A minibinder against a Ligilactobacillus GNAT family acetyltransferase

The starting design was a helical minibinder of 64 residues, set against a GNAT family acetyltransferase from Ligilactobacillus mainly through its second and third helices and the loop between them. All structures and changes in binding described here came from prediction, not measurement.

Target sequence: MIDFETVNIFLKNNQHVTIRPAFSSEANEVADFFKTVTEETEFLSKQADEASSPGEIWRFLRVSERSKNSLFIVAKSNGKVIGMGQVVFRNKKKSRHRATVSVAVKKEFWGMGLGTALMQGMTAFSEKNGAKQLELTVMSENKRAISLYERQGFIAVGRMPNAYLMKDGSFCDEISMVKIL

Starting design: MESEAFEEEMVEVSERIVEEGRAAGTDTVEALIEKLFLYLDENGQLSPSQAMYAAKVVKEVRNQ

Structure prediction before any mutation:
């Protein structure tokens, strides 16, 4: 795959952030990030947090560093991971023009343009590597993420009712969204 | 949240990986997880949540 071009930005609070592929040596920082974001919201799986020992995160990052099918990026500022993104290409000939994307940002940094920067970087990377569309799923109650995706040109194409049981006993739908490139 | 089909696949894959690892003498948790993550990567399934779910499953299967 063509390399991800490192992105440097200043957030609205003038904090410098670098966006680039994660190194496996950053496993502790990535583990801390996952712990924080899964505690901050119901929209991410607690299962990932519970299974996320630093050694398992290291192995995930090591496989990802060498991957021909996926890219895992981090947003770093002051030595801490404050956001992440991932692109996963389908690997079969008939579907390898399709890539799935995901993004997460620490709540402290919401509303500062970081999610936009991560999405734009992944979009550029995906286009350079042959993607003709980007795909994602999102919980229907995650209005902030849906708004970000719509501003990035994603449209809803499907909905699975009652896909998630929330802590308060209510159900939440899963929305599938696509951006044609 | 992982689909039921993915969850069933992870049990089957983990059973195979553990069996092969034991036969080859490479059944440490670290070795089994590496084989599992390589499988996920080749199948377009190497997301953080899928990887960590799969790691949980292979550890459970290994302990049986």
């Amino acid at each position: 795959m063509i390399d991800f071009e490192t992105v440097n930005i200043f957030l609205k609070n003038n904090q410098h952030v670098t966006i680039r592929p994660a190194f496996s040596s950053e496993a502790n920082e990535v583990a801390d990030f996952f712990k924080t974001v899964t505690e901050e919201t119901e929209f991410l799986s607690k299962q990932a947090d519970e299974a996320s020992s630093p050694g398992e995160i290291w192995r995930f990052l090591r496989v990802s560093e060498r991957s021909k099918n996926s890219l895992f990026i981090v947003a770093k500022s002051n030595g801490k991971v404050i956001g992440m993104g991932q692109v996963v290409f389908r690997n079969k000939k008939k579907s390898r023009h399709r890539a799935t994307v995901s993004v997460a940002v620490k709540k402290e940094f919401w509303g500062m343009g970081l999610g936009t920067a991560l999405m734009q970087g992944m979009t550029a990377f995906s286009e350079k590597n042959g993607a003709k569309q980007l795909e994602l799923t999102v919980m229907s109650e995650n209005k902030r993420a849906i708004s970000l995706y719509e501003r990035q040109g994603f449209i809803a194409v499907g909905r699975m009712p009652n896909a998630y049981l929330m802590k308060d006993g209510s159900f939440c739908d899963e929305i599938s969204m696509v951006k044609i490139l | 949240m992982e689909s039921e089909a993915f969850e069933e696949e992870m049990v089957e894959v983990s059973e195979r990986i553990v069996e092969e690892g034991r036969a080859a003498g490479t059944d440490t948790v670290e070795a089994l997880i590496e084989k599992l993550f390589l499988y996920l990567d080749e199948n377009g399934q190497l997301s953080p949540s899928q990887a960590m779910y799969a790691a949980k499953v292979v550890k459970e299967v290994r302990n049986q």

The binder's Ile33, Phe37 and Leu38 lay along the target helix bearing Glu56, Arg59, Phe60 and Val63, while its Leu46, Pro48, Ala51 and Met52 gathered around Phe60. Salt bridges joined binder Glu34 to target Arg59 and binder Lys59 to target Glu56. Each mutant below carried one substitution in the binder and was compared with the template, meaning the best design up to that point.

Against the template, Lys56→Arg was predicted to leave binding about unchanged. This lysine, in the third helix, had no stable partner, and arginine only grazed the target's Glu50 and Ala51. The charge was conserved and little was added.

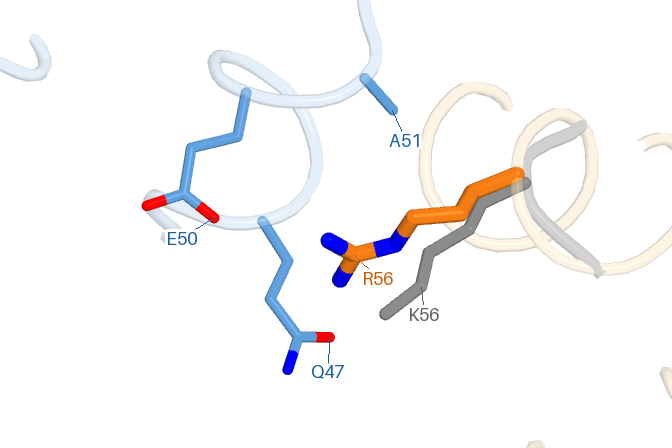
Lys56→Arg near target Gln47, Glu50 and Ala51, with the old side chain gray, the new one orange and target residues blue. Dashes in these pictures mark polar contacts in a single prediction; the text follows the consensus of the predictions, so the two can differ.

If Asn43→Tyr were made, binding would probably be severely compromised. The asparagine, at the end of the second helix, brushed the target's Asn91, and the mutant could not be placed reliably on the target. So light a contact hardly explained the loss, though the ring may have been too bulky.

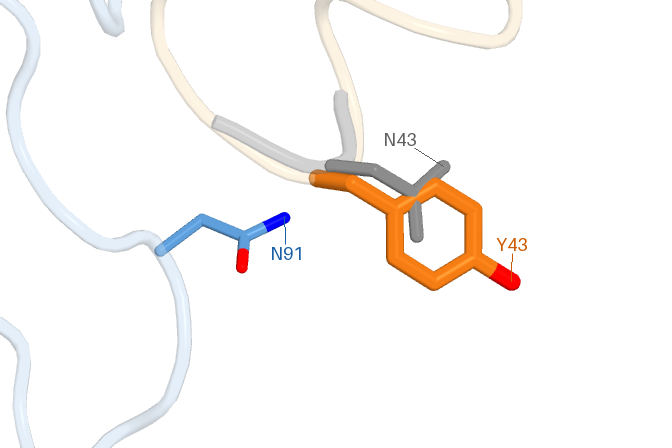
Asn43→Tyr, overlaid on the template's pose, beside target Asn91.

Edited by Leu38→Pro, the binder was expected to bind far less strongly. Leucine had rested against the target's Val63, and with proline no dependable complex emerged. Proline cannot donate a backbone hydrogen bond, so it may have distorted the second helix besides removing a hydrophobic contact.

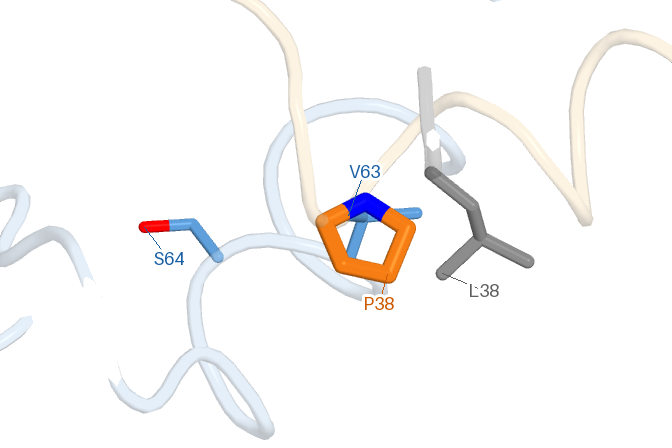
Leu38→Pro, overlaid on the template's pose, with target Val63 and Ser64.

With Pro48→Asp applied, predicted binding was sharply reduced. At the start of the third helix, the proline sat among the target's Phe34, Phe60 and Phe72, whereas the mutant's position was uncertain. A carboxylate would probably pay heavily for giving up water among those rings.

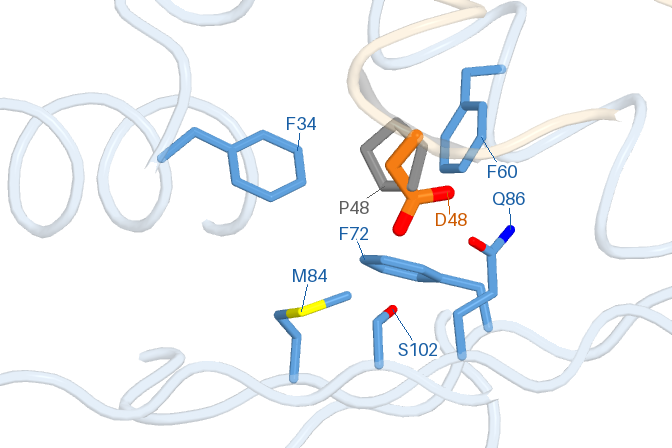
Pro48→Asp, overlaid on the template's pose, among target Phe34, Phe60, Phe72, Met84, Gln86 and Ser102.

Glu42→Met was predicted to make a much poorer binder, one with no well-defined placement. The glutamate, late in the second helix, had a backbone hydrogen bond with the target's Asn91. Methionine could in principle keep such a bond, so the contacts did not account for the result.

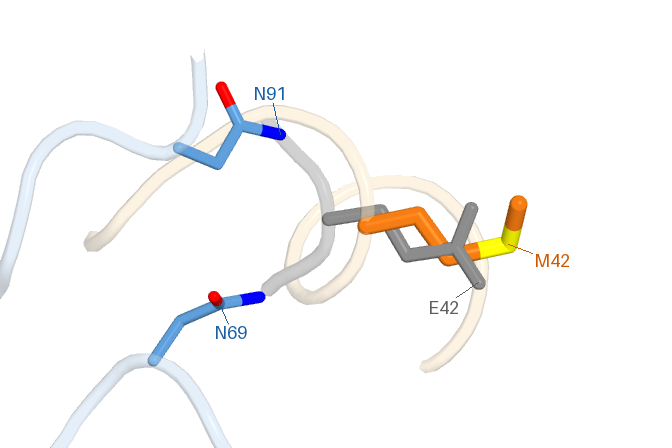
Glu42→Met, overlaid on the template's pose, near target Asn69 and Asn91.

Were Leu38→Met made, binding would probably be badly impaired. The leucine's contact with target Val63 gave way to a complex that could not be modelled with confidence. Methionine is hydrophobic and comfortable in helices, which suggested that leucine's branched shape mattered too.

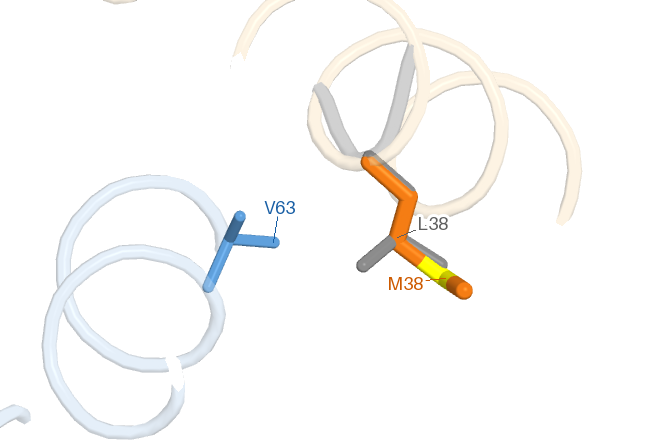
Leu38→Met beside target Val63.

A binder carrying Glu42→Tyr was expected to bind much more weakly. The backbone link to target Asn91 was again replaced by an uncertain placement. Both replacements were uncharged and more hydrophobic, so a charged or strongly polar side chain may suit this spot beside the target's loops.

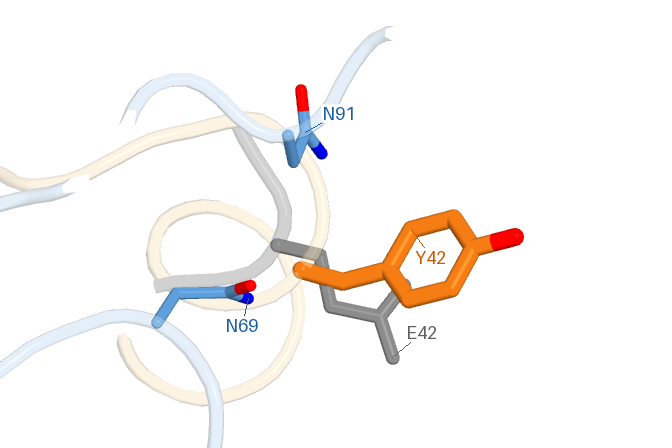
Glu42→Tyr, overlaid on the template's pose, near target Asn69 and Asn91.

With Leu36→Ile applied, predicted binding was enhanced, and this mutant became the template. Neither side chain at this second-helix position touched the target consistently, so the contacts offered no explanation. Isoleucine may have altered the binder's internal packing and thereby the set of the helix.

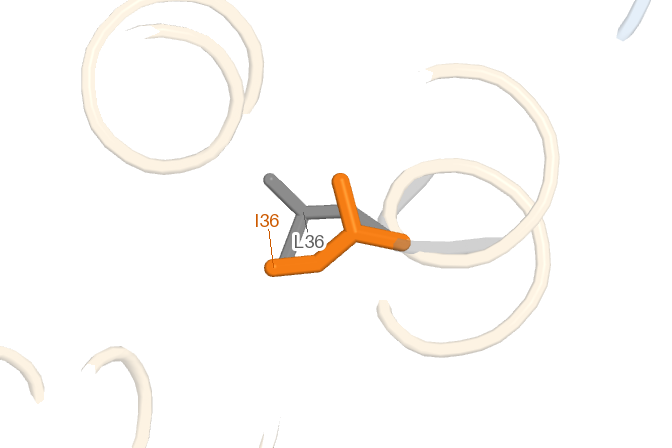
Leu36→Ile, with no target residue close enough to be drawn.

Against the new template, Leu46→Pro was predicted to leave a far poorer binder. In the loop, leucine lay against the target's Phe60 and Val63 and had a backbone hydrogen bond with its Gln86. Proline kept the bond but traded those neighbours for target Val88, probably leaving the hydrophobic patch poorly covered.

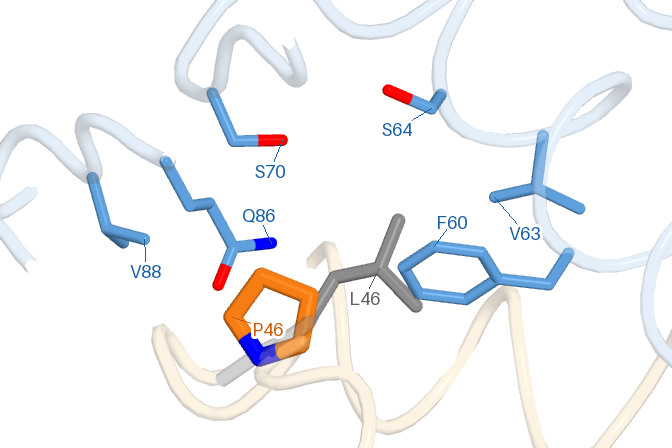
Leu46→Pro among target Phe60, Val63, Ser64, Ser70, Gln86 and Val88.

If Glu42→Met were made in the Ile36 template, binding would probably be heavily compromised. As before, glutamate had the backbone bond with target Asn91 and the methionine mutant found no reliable fit. The change at position 36 had not made this position more tolerant.

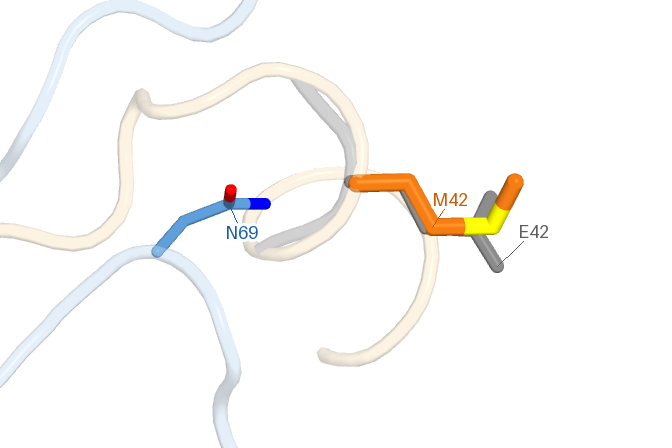
Glu42→Met, overlaid on the template's pose, near target Asn69.

Edited by Leu46→Phe, the binder was expected to bind far more strongly. Phenylalanine kept leucine's contacts with target Phe60 and Val63 and the backbone bond with Gln86, and also reached Ser64. The larger aromatic side chain probably filled the site more completely, outweighing some lost packing between binder Asp41 and target Ser67. Phe46 joined Ile36 in the template.

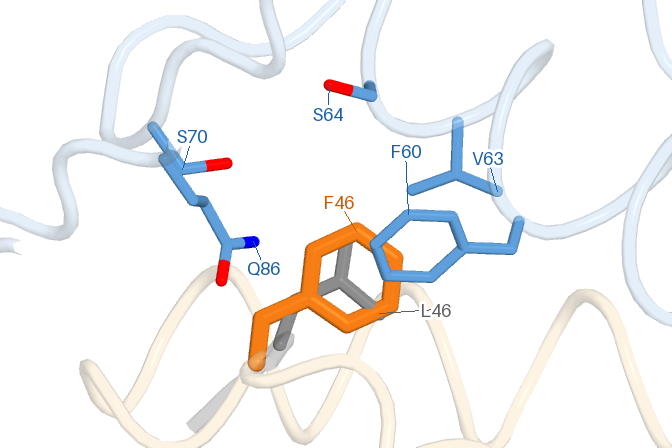
Leu46→Phe among target Phe60, Val63, Ser64, Ser70 and Gln86.

With Phe46→Gly applied, predicted binding fell steeply. The backbone bond with target Gln86 survived, but the contacts with Phe60, Val63 and Ser64 vanished. Elsewhere, binder Glu30 and Asp41 gained contact with target Arg59 and Val63, respectively, and binder Met52 left target Glu56. These shifts apparently could not make up for an empty site and a floppier loop.

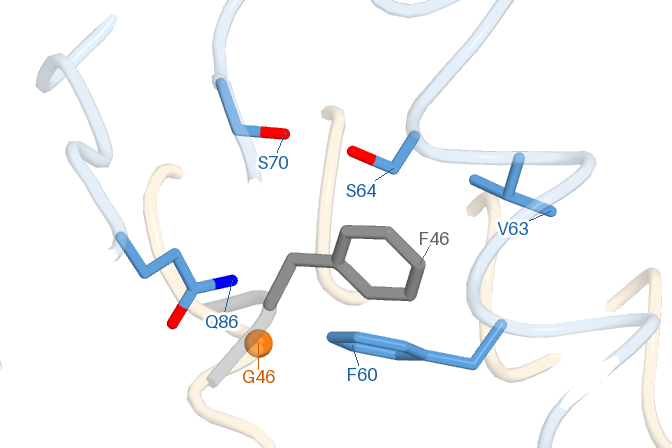
Phe46→Gly among target Phe60, Val63, Ser64, Ser70 and Gln86.

Glu30→Asp was predicted to leave the binder about as good as the template, which was retained. In the second helix, glutamate only skimmed the target's Arg59, whereas aspartate formed a salt bridge with it. That arginine already paired with binder Glu34, so another acidic partner may have had little to offer.

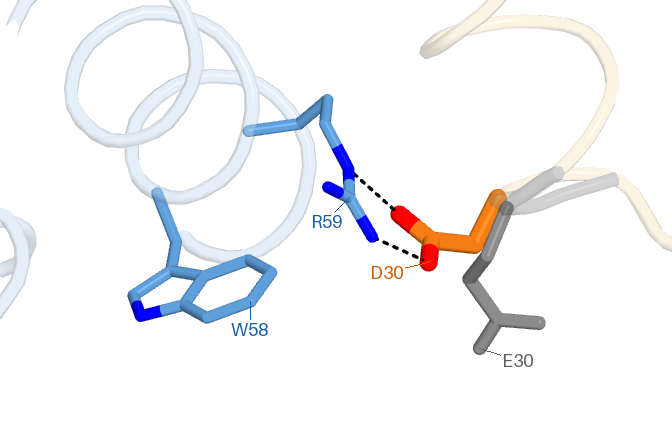
Glu30→Asp near target Trp58 and Arg59.

If Pro48→Phe were made, binding would probably be improved. In this template, proline touched the target's Phe34 and Phe60. Phenylalanine kept both, reached Ile57 and gained a backbone hydrogen bond with Gln86, while binder Asp41 settled back against target Ser67. The ring probably suited this hydrophobic hollow, and removing proline freed a backbone amide for hydrogen bonding. Phe48 was carried forward with Ile36 and Phe46.

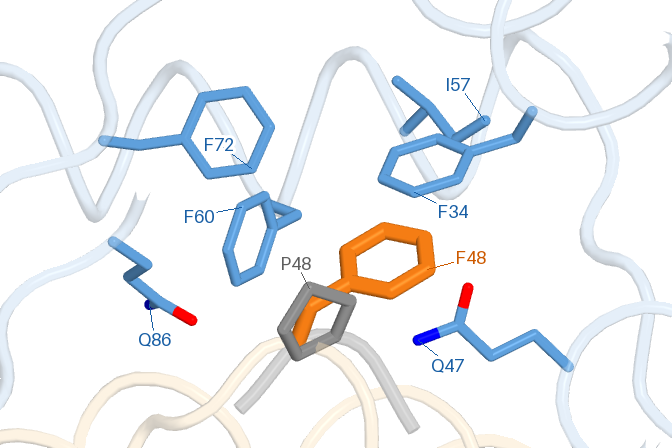
Pro48→Phe among target Phe34, Gln47, Ile57, Phe60, Phe72 and Gln86.

A binder carrying Phe46→Glu was expected to bind far less strongly. Glutamate still met target Phe60 and Val63 and kept the backbone bond with Gln86, exchanging the Ser64 contact for a hydrogen bond to Ser70. Binder Glu30 also replaced Glu34 in packing against target Arg59. The new bond probably could not repay the cost of burying a charge beside hydrophobic residues.

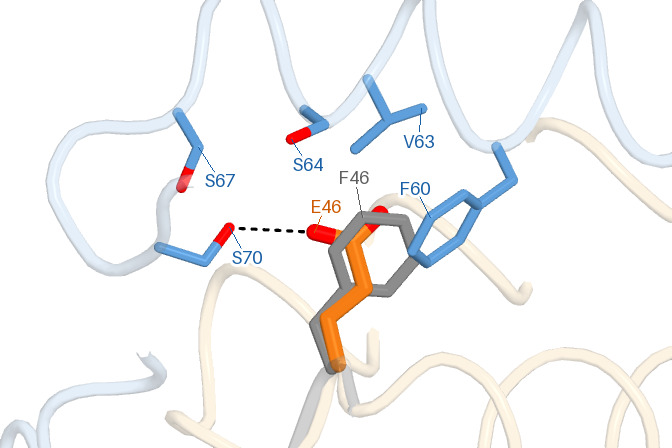
Phe46→Glu among target Phe60, Val63, Ser64, Ser67 and Ser70.

With Asn43→Thr applied, predicted binding was roughly maintained, and the template stood. Threonine gave up asparagine's faint contact with target Asn91 and made no lasting one of its own. That contact thus seemed dispensable, consistent with bulk having been tyrosine's problem.

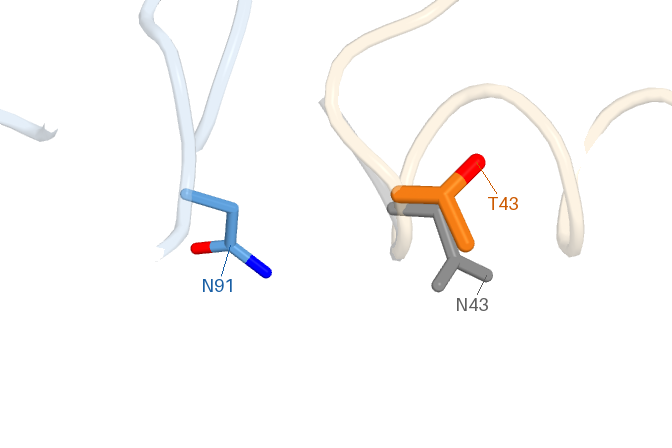
Asn43→Thr beside target Asn91.

Against the current template, Lys56→Arg was predicted to make no real difference, and it was not adopted. By now the binder's lysine formed a salt bridge with target Glu50, and arginine did the same. Either positive side chain appeared to serve.

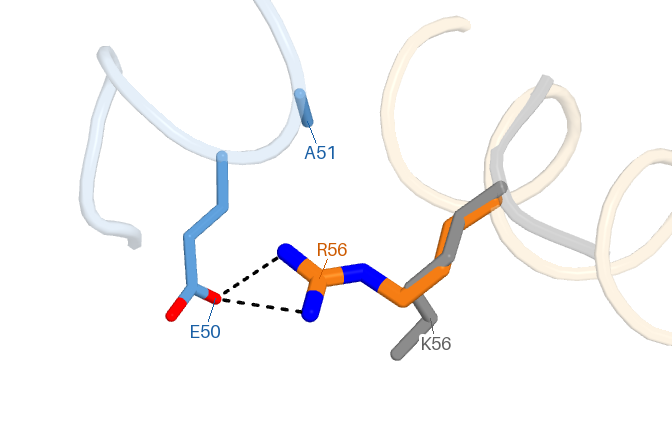
Lys56→Arg near target Glu50 and Ala51.

If Ile33→Leu were made, binding would probably be all but untouched, so the template kept isoleucine. Both isomers lay against the target's Glu56 and Arg59 from the second helix. Contact with such long, flexible side chains may be forgiving about where the branch falls.

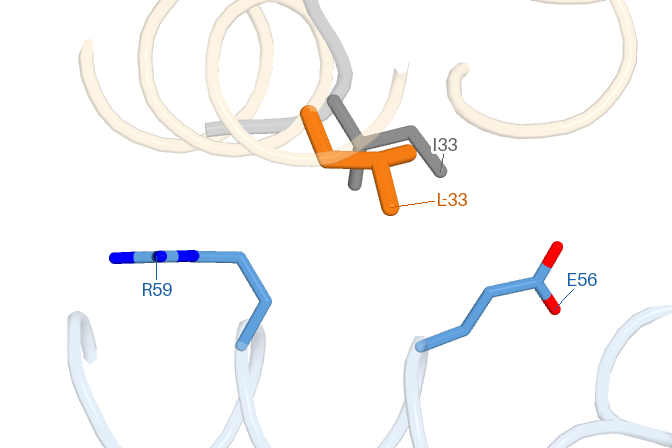
Ile33→Leu beside target Glu56 and Arg59.

The best design overall was Leu36→Ile/Leu46→Phe/Pro48→Phe. It was predicted to bind far better than the starting design, with a confidently modelled interface.

Final design: MESEAFEEEMVEVSERIVEEGRAAGTDTVEALIEKIFLYLDENGQFSFSQAMYAAKVVKEVRNQ

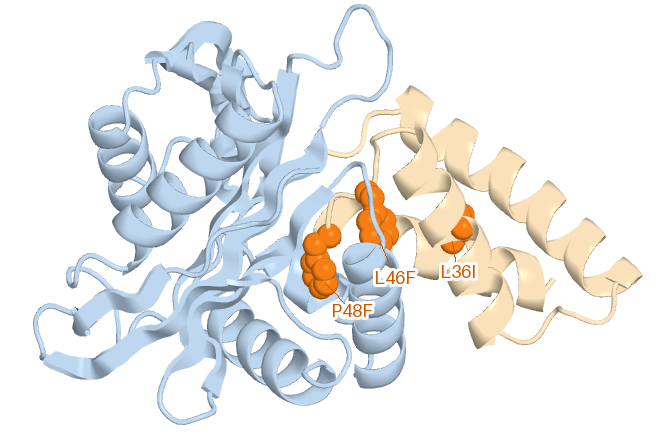
The whole final complex, with the target pale blue, the binder pale orange and the side chains that differ from the start as orange spheres.

For this target, the predictions favored thorough hydrophobic coverage of Phe60 and its neighbours Phe34, Ile57 and Val63. Binder positions 46 and 48 did best with phenylalanine, both also forming backbone hydrogen bonds with target Gln86. Phe37, Ala51 and Met52 of the binder completed the patch but were not varied. Leucine was preferred at binder position 38, glutamate at 42 and, for reasons the contacts did not reveal, isoleucine at 36. Around this core, binder Glu34, Lys56 and Lys59 paired with target Arg59, Glu50 and Glu56, respectively, and conservative swaps at binder positions 30, 33, 43 and 56 were tolerated without clear gain.

The predictions disfavored an acidic side chain at binder position 46 or 48, proline or glycine at 46, proline or methionine at 38, methionine or tyrosine at 42, and tyrosine at 43. An added hydrogen bond or salt bridge was not enough by itself to raise predicted binding, and the clearest gain came from filling a hydrophobic site more fully.